# A nanobody against the helices and loops of a terminase

The site on this metagenomic terminase posed a problem of mixed chemistry. Charged side chains lay among hydrophobic ones on its helices, and nearby loops exposed their backbone. A binder had to cover the nonpolar surface while offering new partners to the polar groups it took from water.

Target sequence: MKFKLNEIRLATEGLSEILQKELPVKTAYWLARFLSKVEAENASMEKARMNLIKKHAKKDKEGNPVFILDKDGKSTSQYDIPDMEAFQNEFIELTNEEVEIDFKPIKLEQLGDINLKPIILAKLGKIIEE

Starting nanobody (VHH): QVQLVESGGGLVQPGGSLRLSCAASGSVSIDKIMGWYRQAPGKQRELVAHIFYLGATYYADSVKGRFTISRDNAKNTVYLQMNSLKPEDTAVYYCNEIDISDWYENGGGGGGSDSWGQGTQVTVSS

Backbone model:
Amino acid sequence: MKFKLNEIRLATEGLSEILQKELPVKTAYWLARFLSKVEAENASMEKARMNLIKKHAKKDKEGNPVFILDKDGKSTSQYDIPDMEAFQNEFIELTNEEVEIDFKPIKLEQLGDINLKPIILAKLGKIIEE
Amino acid sequence: QVQLVESGGGLVQPGGSLRLSCAASGSVSIDKIMGWYRQAPGKQRELVAHIFYLGATYYADSVKGRFTISRDNAKNTVYLQMNSLKPEDTAVYYCNEIDISDWYENGGGGGGSDSWGQGTQVTVSS
């Protein structure tokens, strides 16, 4: 199946909820294998994201990207990116890249008798089919 | 959100080794990435390493080949094995979680939670 990297991110969020449920063993097996493939793609994506951050963020004397400081002078968790629009445009292009993942969609009936919020099914997206 | 507590810092000689621990108060979600950060005196905080739930990793160039991040999901603990330590590695080390949603929906410029712990001091000196 072909996935955009943003769809992989959403599927990871959906998996984090559904894998907390008791699932039929075969369904759990295939979803766990899918998570492994998704994690490899997320790791590659993080490398690409950090390269964009190094390109766009303010840097210290050693060339390291810096975080925004709060009013007490402590680091926040947000990189200081002066041209946020330029960064976000490149990041959106990155998240629209497609990858091939060898995975057959799980039929909705293969989930068994579990209860899920509709948003979790939406995040799982095309990995679940009728 | 889980609470994260760093430990294992200390004083070591150049070329020495040290192992840091990051204990979580509960299970960390599969969609959270765990990371180690550091802040040296007079410097800004910087990323050291990330680890994903199943063990995929990312390392800053300055530590690649010397540091190894690992996790034990059964103990809710993340480790940083630091080998071949240099004086430049002297810093307070912080553990944090990284929300993958910050990569995609909050502009992609996130580097972890704003809720930093006290950290653990690593000092590398002769």
């Amino acid at each position: 199946m072909k996935f955009k990297l943003n769809e992989i991110r959403l599927a990871t969020e959906g998996l984090s909820e559904i894998l907390q449920k008791e699932l039929p063993v075969k369904t759990a097996y295939w979803l766990a294998r899918f998570l492994s493939k998704v994690e490899a793609e997320n790791a590659s994506m993080e490398k690409a994201r950090m390269n964009l951050i190094k390109k766009h963020a303010k840097k210290d004397k050693e060339g390291n990207p810096v975080f925004i400081l709060d009013k007490d002078g402590k680091s926040t968790s947000q990189y200081d990116i002066p041209d946020m629009e330029a960064f976000q445009n490149e990041f959106i292009e990155l998240t629209n890249e497609e990858v091939e993942i060898d995975f057959k969609p799980i039929k909705l009936e293969q989930l068994g008798d579990i209860n899920l919020k509709p948003i979790i099914l939406a995040k799982l997206g095309k990995i679940i089919e009728e | 959100q889980v609470q994260l507590v760093e430990s294992g810092g200390g004083l070591v000689q150049p070329g020495g080794s040290l192992r840091l621990s990051c204990a979580a108060s509960g299970s960390v979600s599969i969609d959270k990435i765990m990371g180690w950060y550091r802040q040296a005196p007079g410097k800004q905080r910087e990323l050291v390493a990330h680890i994903f739930y199943l063990g995929a990793t990312y390392y800053a160039d300055s530590v690649k080949g010397r540091f190894t991040i690992s996790r034990d999901n059964a103990k809710n603990t993340v480790y940083l094995q630091m080998n071949s330590l240099k004086p430049e590695d002297t810093a307070v080390y912080y553990c944090n979680e990284i929300d993958i949603s910050d990569w995609y929906e909050n502009g992609g410029g996130g580097g972890g939670s704003d809720s930093w712990g006290q950290g653990t001091q690593v000092t590398v000196s002769s």

All structures and effects on binding described here were predicted by computer, and none was measured. Residues are numbered sequentially along each chain, not by an antibody scheme. Every swap was in the binder, and each mutant was made from, and compared with, the best design so far.

## The CDR2 and CDR3 loops against the helices

The mutant combining F52N in CDR2 with G112H in CDR3 was predicted to bind more weakly. Phe52 had lain against target Glu39, Asn42 and Ala43, whereas Asn52 found no lasting partner. His112 lost the glycine's backbone hydrogen bond to target Ser77, and the binder shifted. Either swap could have contributed.

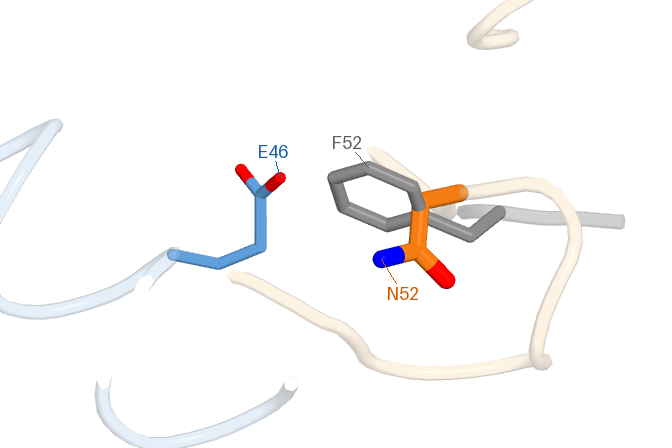
F52N near target Glu46, with the old binder laid onto the new pose (old side chain gray, new orange, target residues blue). The close-ups each come from a single predicted structure, whose polar contacts are dashed; the text follows the consensus of the predictions, so the two can differ.

E105N, in CDR3, left predicted binding about the same and was not kept. Glu105 had formed a salt bridge with target Arg9, and the neutral asparagine made no stable contact. The ion pair apparently added little, as is common where water competes for both charges.

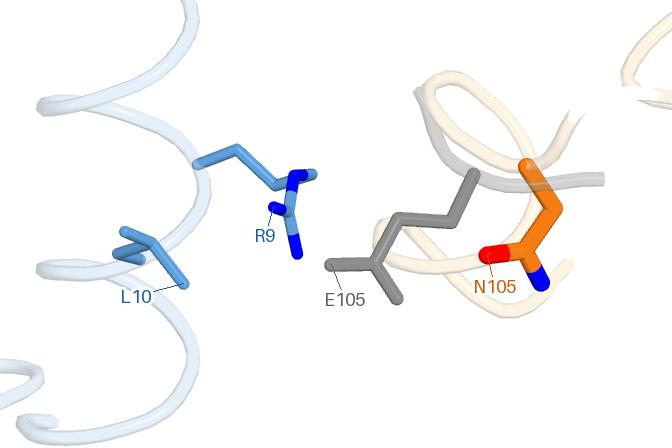
E105N beside target Arg9 and Leu10.

Together, the CDR2 swaps Y53K and L54N were predicted to weaken binding greatly. Both original residues had hydrogen-bonded through their backbone to target Glu39, and Leu54 had covered target Leu35, Ser36 and Glu39. A polar side chain may have suited that patch poorly, but the mutant could not be placed reliably, so its contacts were unknown.

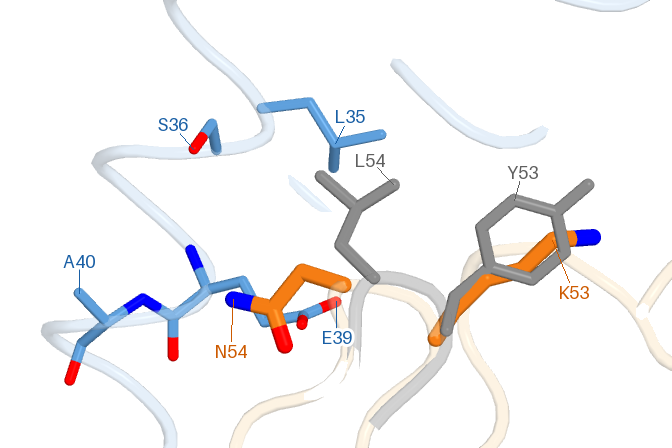
Y53K and L54N laid onto the earlier pose, with target Leu35, Ser36, Glu39 and Ala40.

A mutant carrying D31S in CDR1 and D99S, I100L and W103R in CDR3 was predicted to bind more tightly, and became the best design so far. Trp103 had rested on target Asn42, Met45, Glu46 and Arg49, hydrogen-bonding to Glu46. Arg103 formed a salt bridge with that glutamate, although it lay against the like-charged Arg49. Leu100 retained the contact with target Arg9 and added Thr12, Ser31 only grazed the aspartate's former partners Thr12 and Ser16, and position 99 had no persistent contact before or after. The salt bridge was a plausible contributor, but no swap was tested alone.

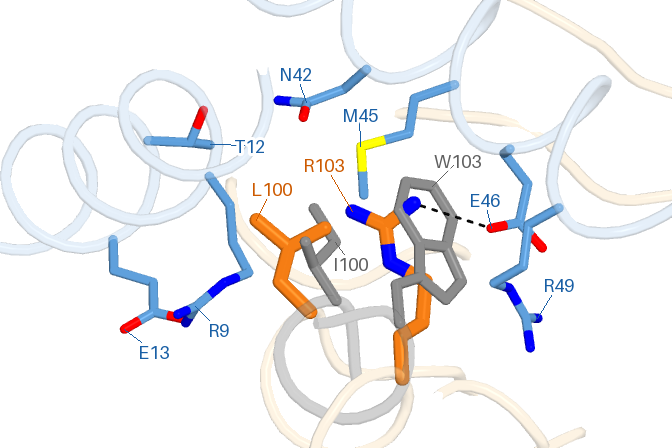
W103R and I100L among target residues including Arg9, Thr12, Glu46 and Arg49.

F52A alone was predicted to weaken binding. The phenyl ring had spanned target Glu39, Asn42, Ala43 and Glu46, while alanine scarcely reached Glu39, and neighboring binder Tyr53 lost its backbone bond to that residue. The ring probably both covered the helix and steadied CDR2.

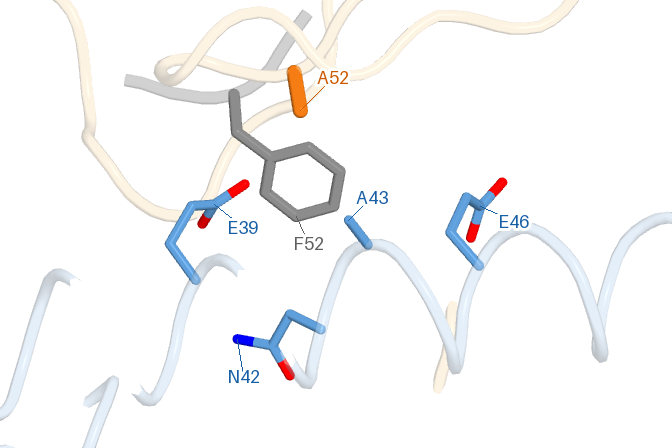
F52A facing target Glu39, Asn42, Ala43 and Glu46.

## The glycine stretch of CDR3 and the neighboring CDRs

With G112V, predicted binding was essentially unchanged, and the swap was set aside. Valine exchanged the glycine's backbone hydrogen bond to target Ser77 for packing against the same residue, which suggested that this bond was dispensable.

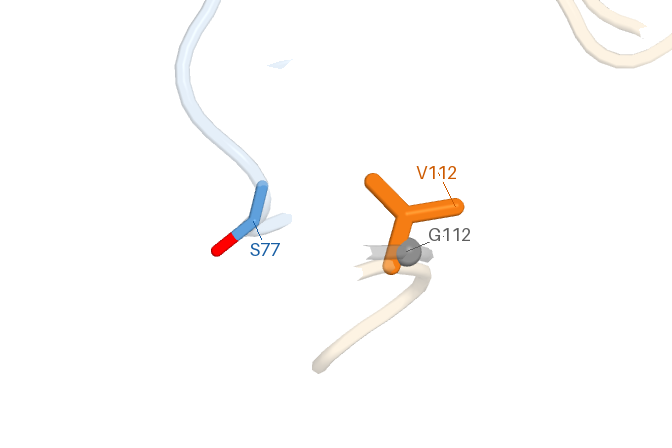
G112V next to target Ser77.

Pairing V28P in CDR1 with G111S in CDR3 was predicted to strengthen binding, and both swaps were carried forward. Ser111 preserved the glycine's backbone pairing with target Ser77, added a hydrogen bond to that residue's backbone and settled against target Phe67 and Tyr79. A small hydroxyl-bearing side chain seemed well matched to this niche. Position 28 made no sustained contact in either form, though proline might have helped by stiffening CDR1.

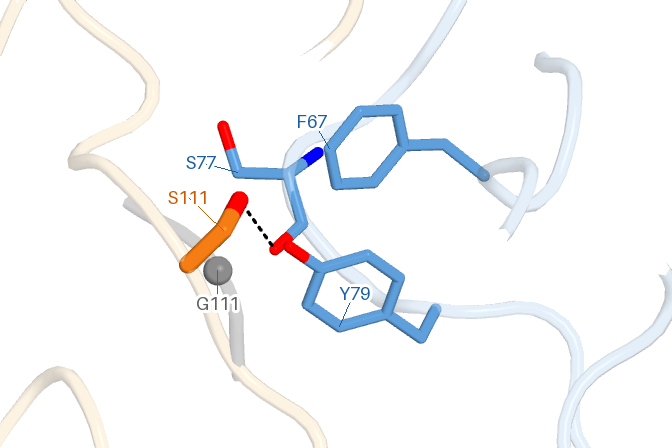
G111S with target Phe67, Ser77 and Tyr79.

The CDR1 mutant I33L was predicted to bind worse. Neither isomer engaged the target consistently, so direct contacts did not explain the result. Elsewhere, binder Gln44 lost its hydrogen bond to the backbone of target Phe67, while other bonds formed.

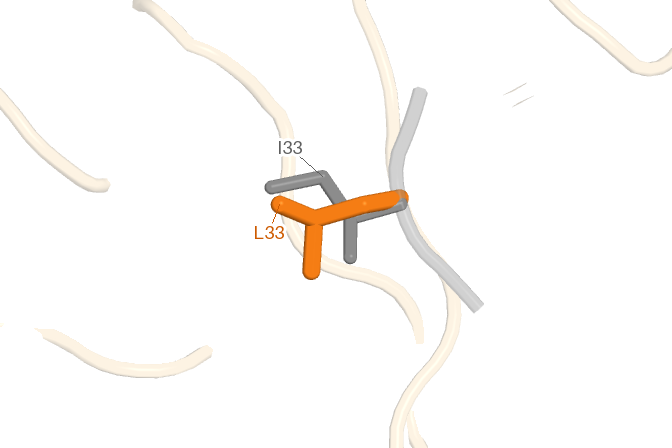
I33L, with no target residue near enough to be drawn.

L54V with G109D was predicted to bind far more weakly. Val54 still held target Glu39 but no longer reached Leu35 or Ser36. Gly109 had paired with the backbone of target Tyr79, whereas Asp109 paired with Ser77 and touched Phe67, suggesting that CDR3 had slipped out of register. The shorter side chain, the slippage or both could have been responsible.

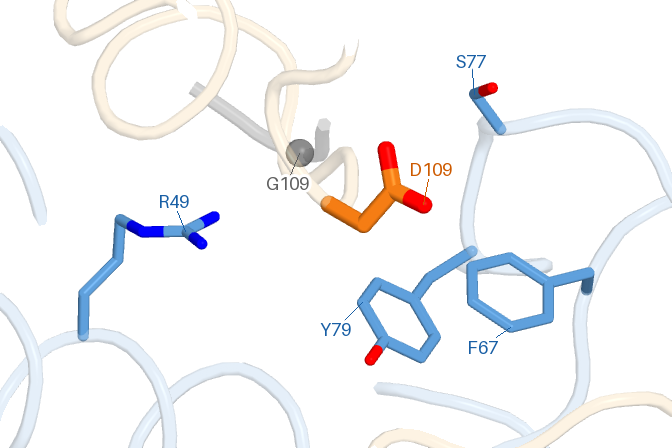
G109D with target Arg49, Phe67, Ser77 and Tyr79, the old binder laid onto the new pose.

Combining I33L with the CDR2 swap H50F was predicted to weaken binding. Phe50 leaned on target Glu46 as histidine had, and Leu33 again lacked a regular partner. Binder Ser101 and Ser113 lost their hydrogen bonds to target Glu13 and Ser77, respectively. Since I33L had been unfavorable alone, the effect of H50F remained uncertain.

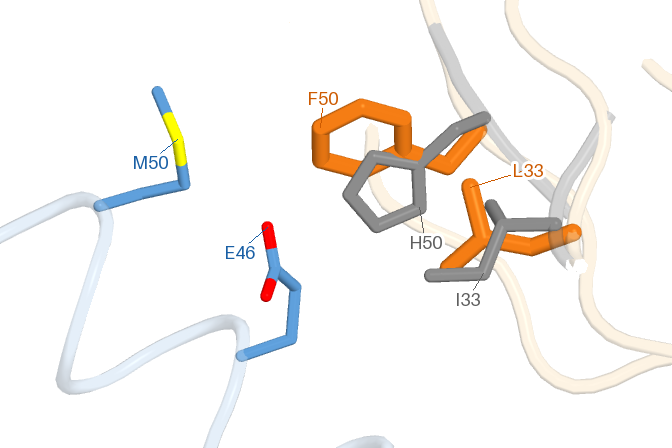
H50F and I33L, shown with target Glu46 and Met50.

The CDR3 swap G107P gave a mutant predicted to bind worse. Glycine had only skimmed target Phe87, Gln88 and Phe91. Proline pressed against both rings and gained a backbone bond to target Arg49, but binder Ser101 and Tyr104 lost their respective hydrogen bonds to target Glu13 and Glu46. Its rigid backbone may have bought local packing at the expense of the rest of the loop.

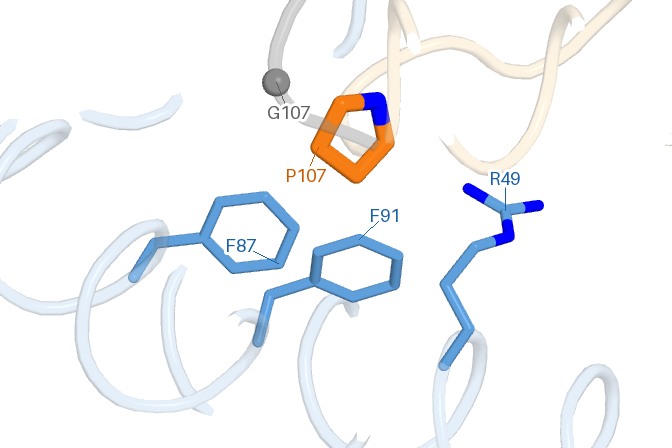
G107P near target Arg49, Phe87 and Phe91, the old binder laid onto the new pose.

G112S and D114N, both in CDR3, together made no clear difference to predicted binding and were not retained. Both positions gave up hydrogen bonds to target Ser77: Ser112 merely brushed Thr76 and Gln78, and Asn114 had no settled contact. Gains elsewhere, such as binder Tyr37 meeting target Phe67, may have compensated.

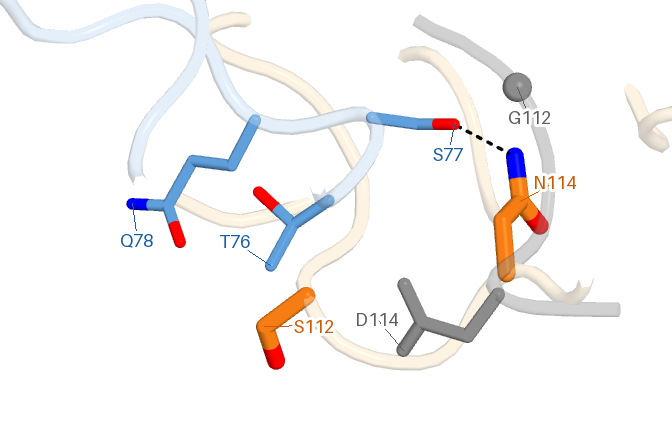
G112S and D114N alongside target Thr76, Ser77 and Gln78.

## Across the helical face and the Tyr79 loop

Much weaker binding was predicted for the mutant with L54H and Y58K in CDR2 and G109K and S113Q in CDR3. Tyr58 had lain on target Lys47 and Met50 and hydrogen-bonded to Lys54, so a lysine there risked repulsion. The swaps also replaced Leu54 over target Leu35, and residues whose backbones had bonded to target Tyr79 and Ser77. No dependable binding arrangement emerged, and the causes could not be separated.

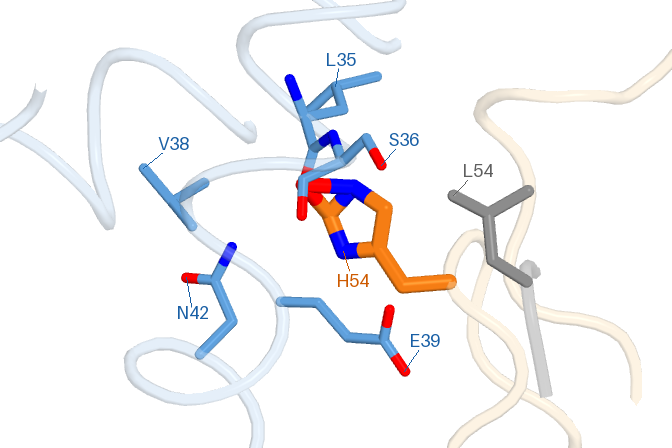
L54H with target Leu35, Ser36, Val38, Glu39 and Asn42.

S101G, in CDR3, was predicted to weaken binding. Serine had hydrogen-bonded to target Glu13, whereas glycine made only glancing contact with Arg9 and Glu13. Binder Ser113 also lost its backbone bond to target Ser77. Removing the hydroxyl probably released an anchor and loosened the loop.

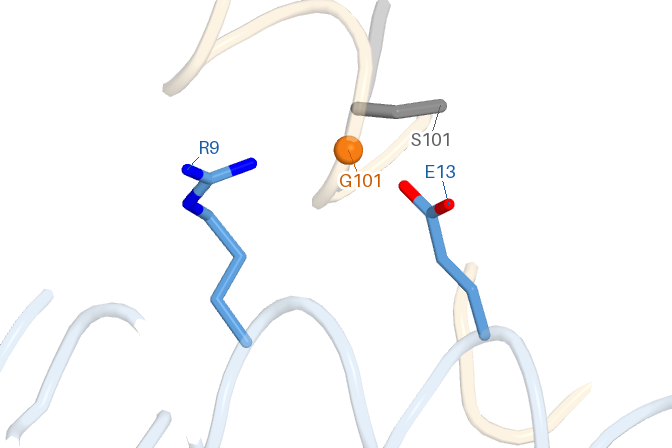
S101G opposite target Arg9 and Glu13.

The combination of Y53F, Y58D, G109I and S111D was predicted to bind more weakly. Phe53 and Ile109 kept their backbone bonds, and the isoleucine added packing against target Gln78, Ile81, Met84 and Phe87. Asp58, however, lost the tyrosine's hold on target Met50 and Lys54 and hardly reached Lys47. Asp111 gained a salt bridge to target Arg49 but sat near the like-charged Glu46. The lost ring and this repulsion may have outweighed the gains.

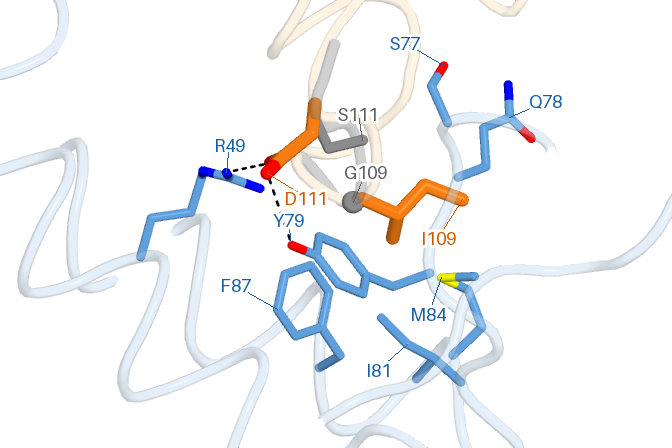
G109I and S111D among target residues including Arg49, Tyr79, Ile81 and Phe87.

The CDR1 mutant I30V was predicted to bind better and was kept. Isoleucine had contacted target Thr12, Leu15, Ser16 and Leu35, and valine exchanged Thr12 for Leu19 while retaining the rest. One carbon smaller, it perhaps fitted more comfortably among the leucines.

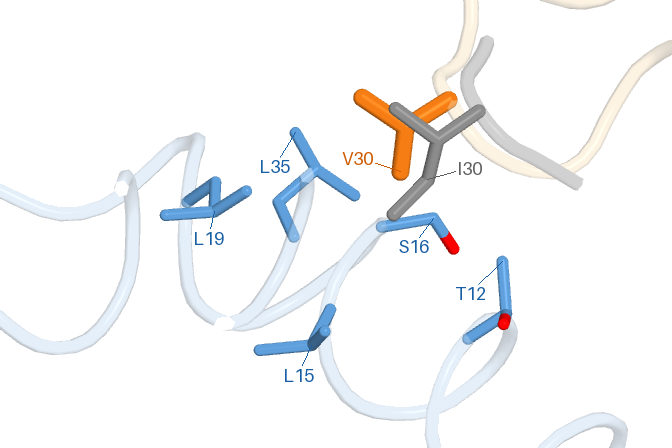
I30V with target Thr12, Leu15, Ser16, Leu19 and Leu35.

## The interface as a whole

The best design overall carried V28P, I30V, D31S, D99S, I100L, W103R and G111S. It was predicted to bind far more tightly than the starting nanobody, and its interface was modelled with confidence.

Final sequence: QVQLVESGGGLVQPGGSLRLSCAASGSPSVSKIMGWYRQAPGKQRELVAHIFYLGATYYADSVKGRFTISRDNAKNTVYLQMNSLKPEDTAVYYCNEISLSDRYENGGGGSGSDSWGQGTQVTVSS

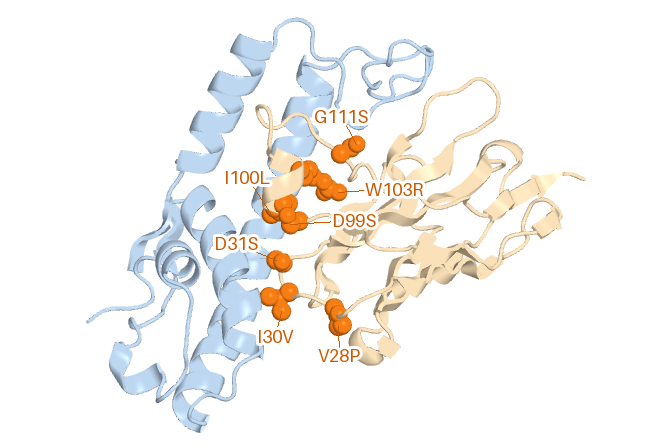
The final complex, with the target pale blue, the binder pale orange and side chains that differ from the start as orange spheres.

On the helices, the predictions favored hydrophobic binder side chains of suitable size: valine at 30 among the target's leucines, and phenylalanine at 52 across target Glu39 to Ala43. They also favored retaining binder Leu54 and Tyr58, although these were only replaced alongside other swaps. The target's glutamates were best served by polar partners from the binder: the CDR2 backbone for Glu39, Ser101 for Glu13, and Tyr104 with Arg103 for Glu46, though the arginine's own contribution was never isolated.

Along the target's Ser77 to Tyr79 segment, the favored designs paired backbone with backbone, using glycine at binder position 109 and serine at 111. Positions 105, 112 and 114 tolerated some change. The predictions argued against shrinking Phe52, removing the Ser101 hydroxyl, or placing leucine at 33 or proline at 107, and more tentatively against charge at 58 or any replacement of Gly109. Added contacts appeared to be of little use when they disturbed the hydrogen bonds already holding CDR3 in place.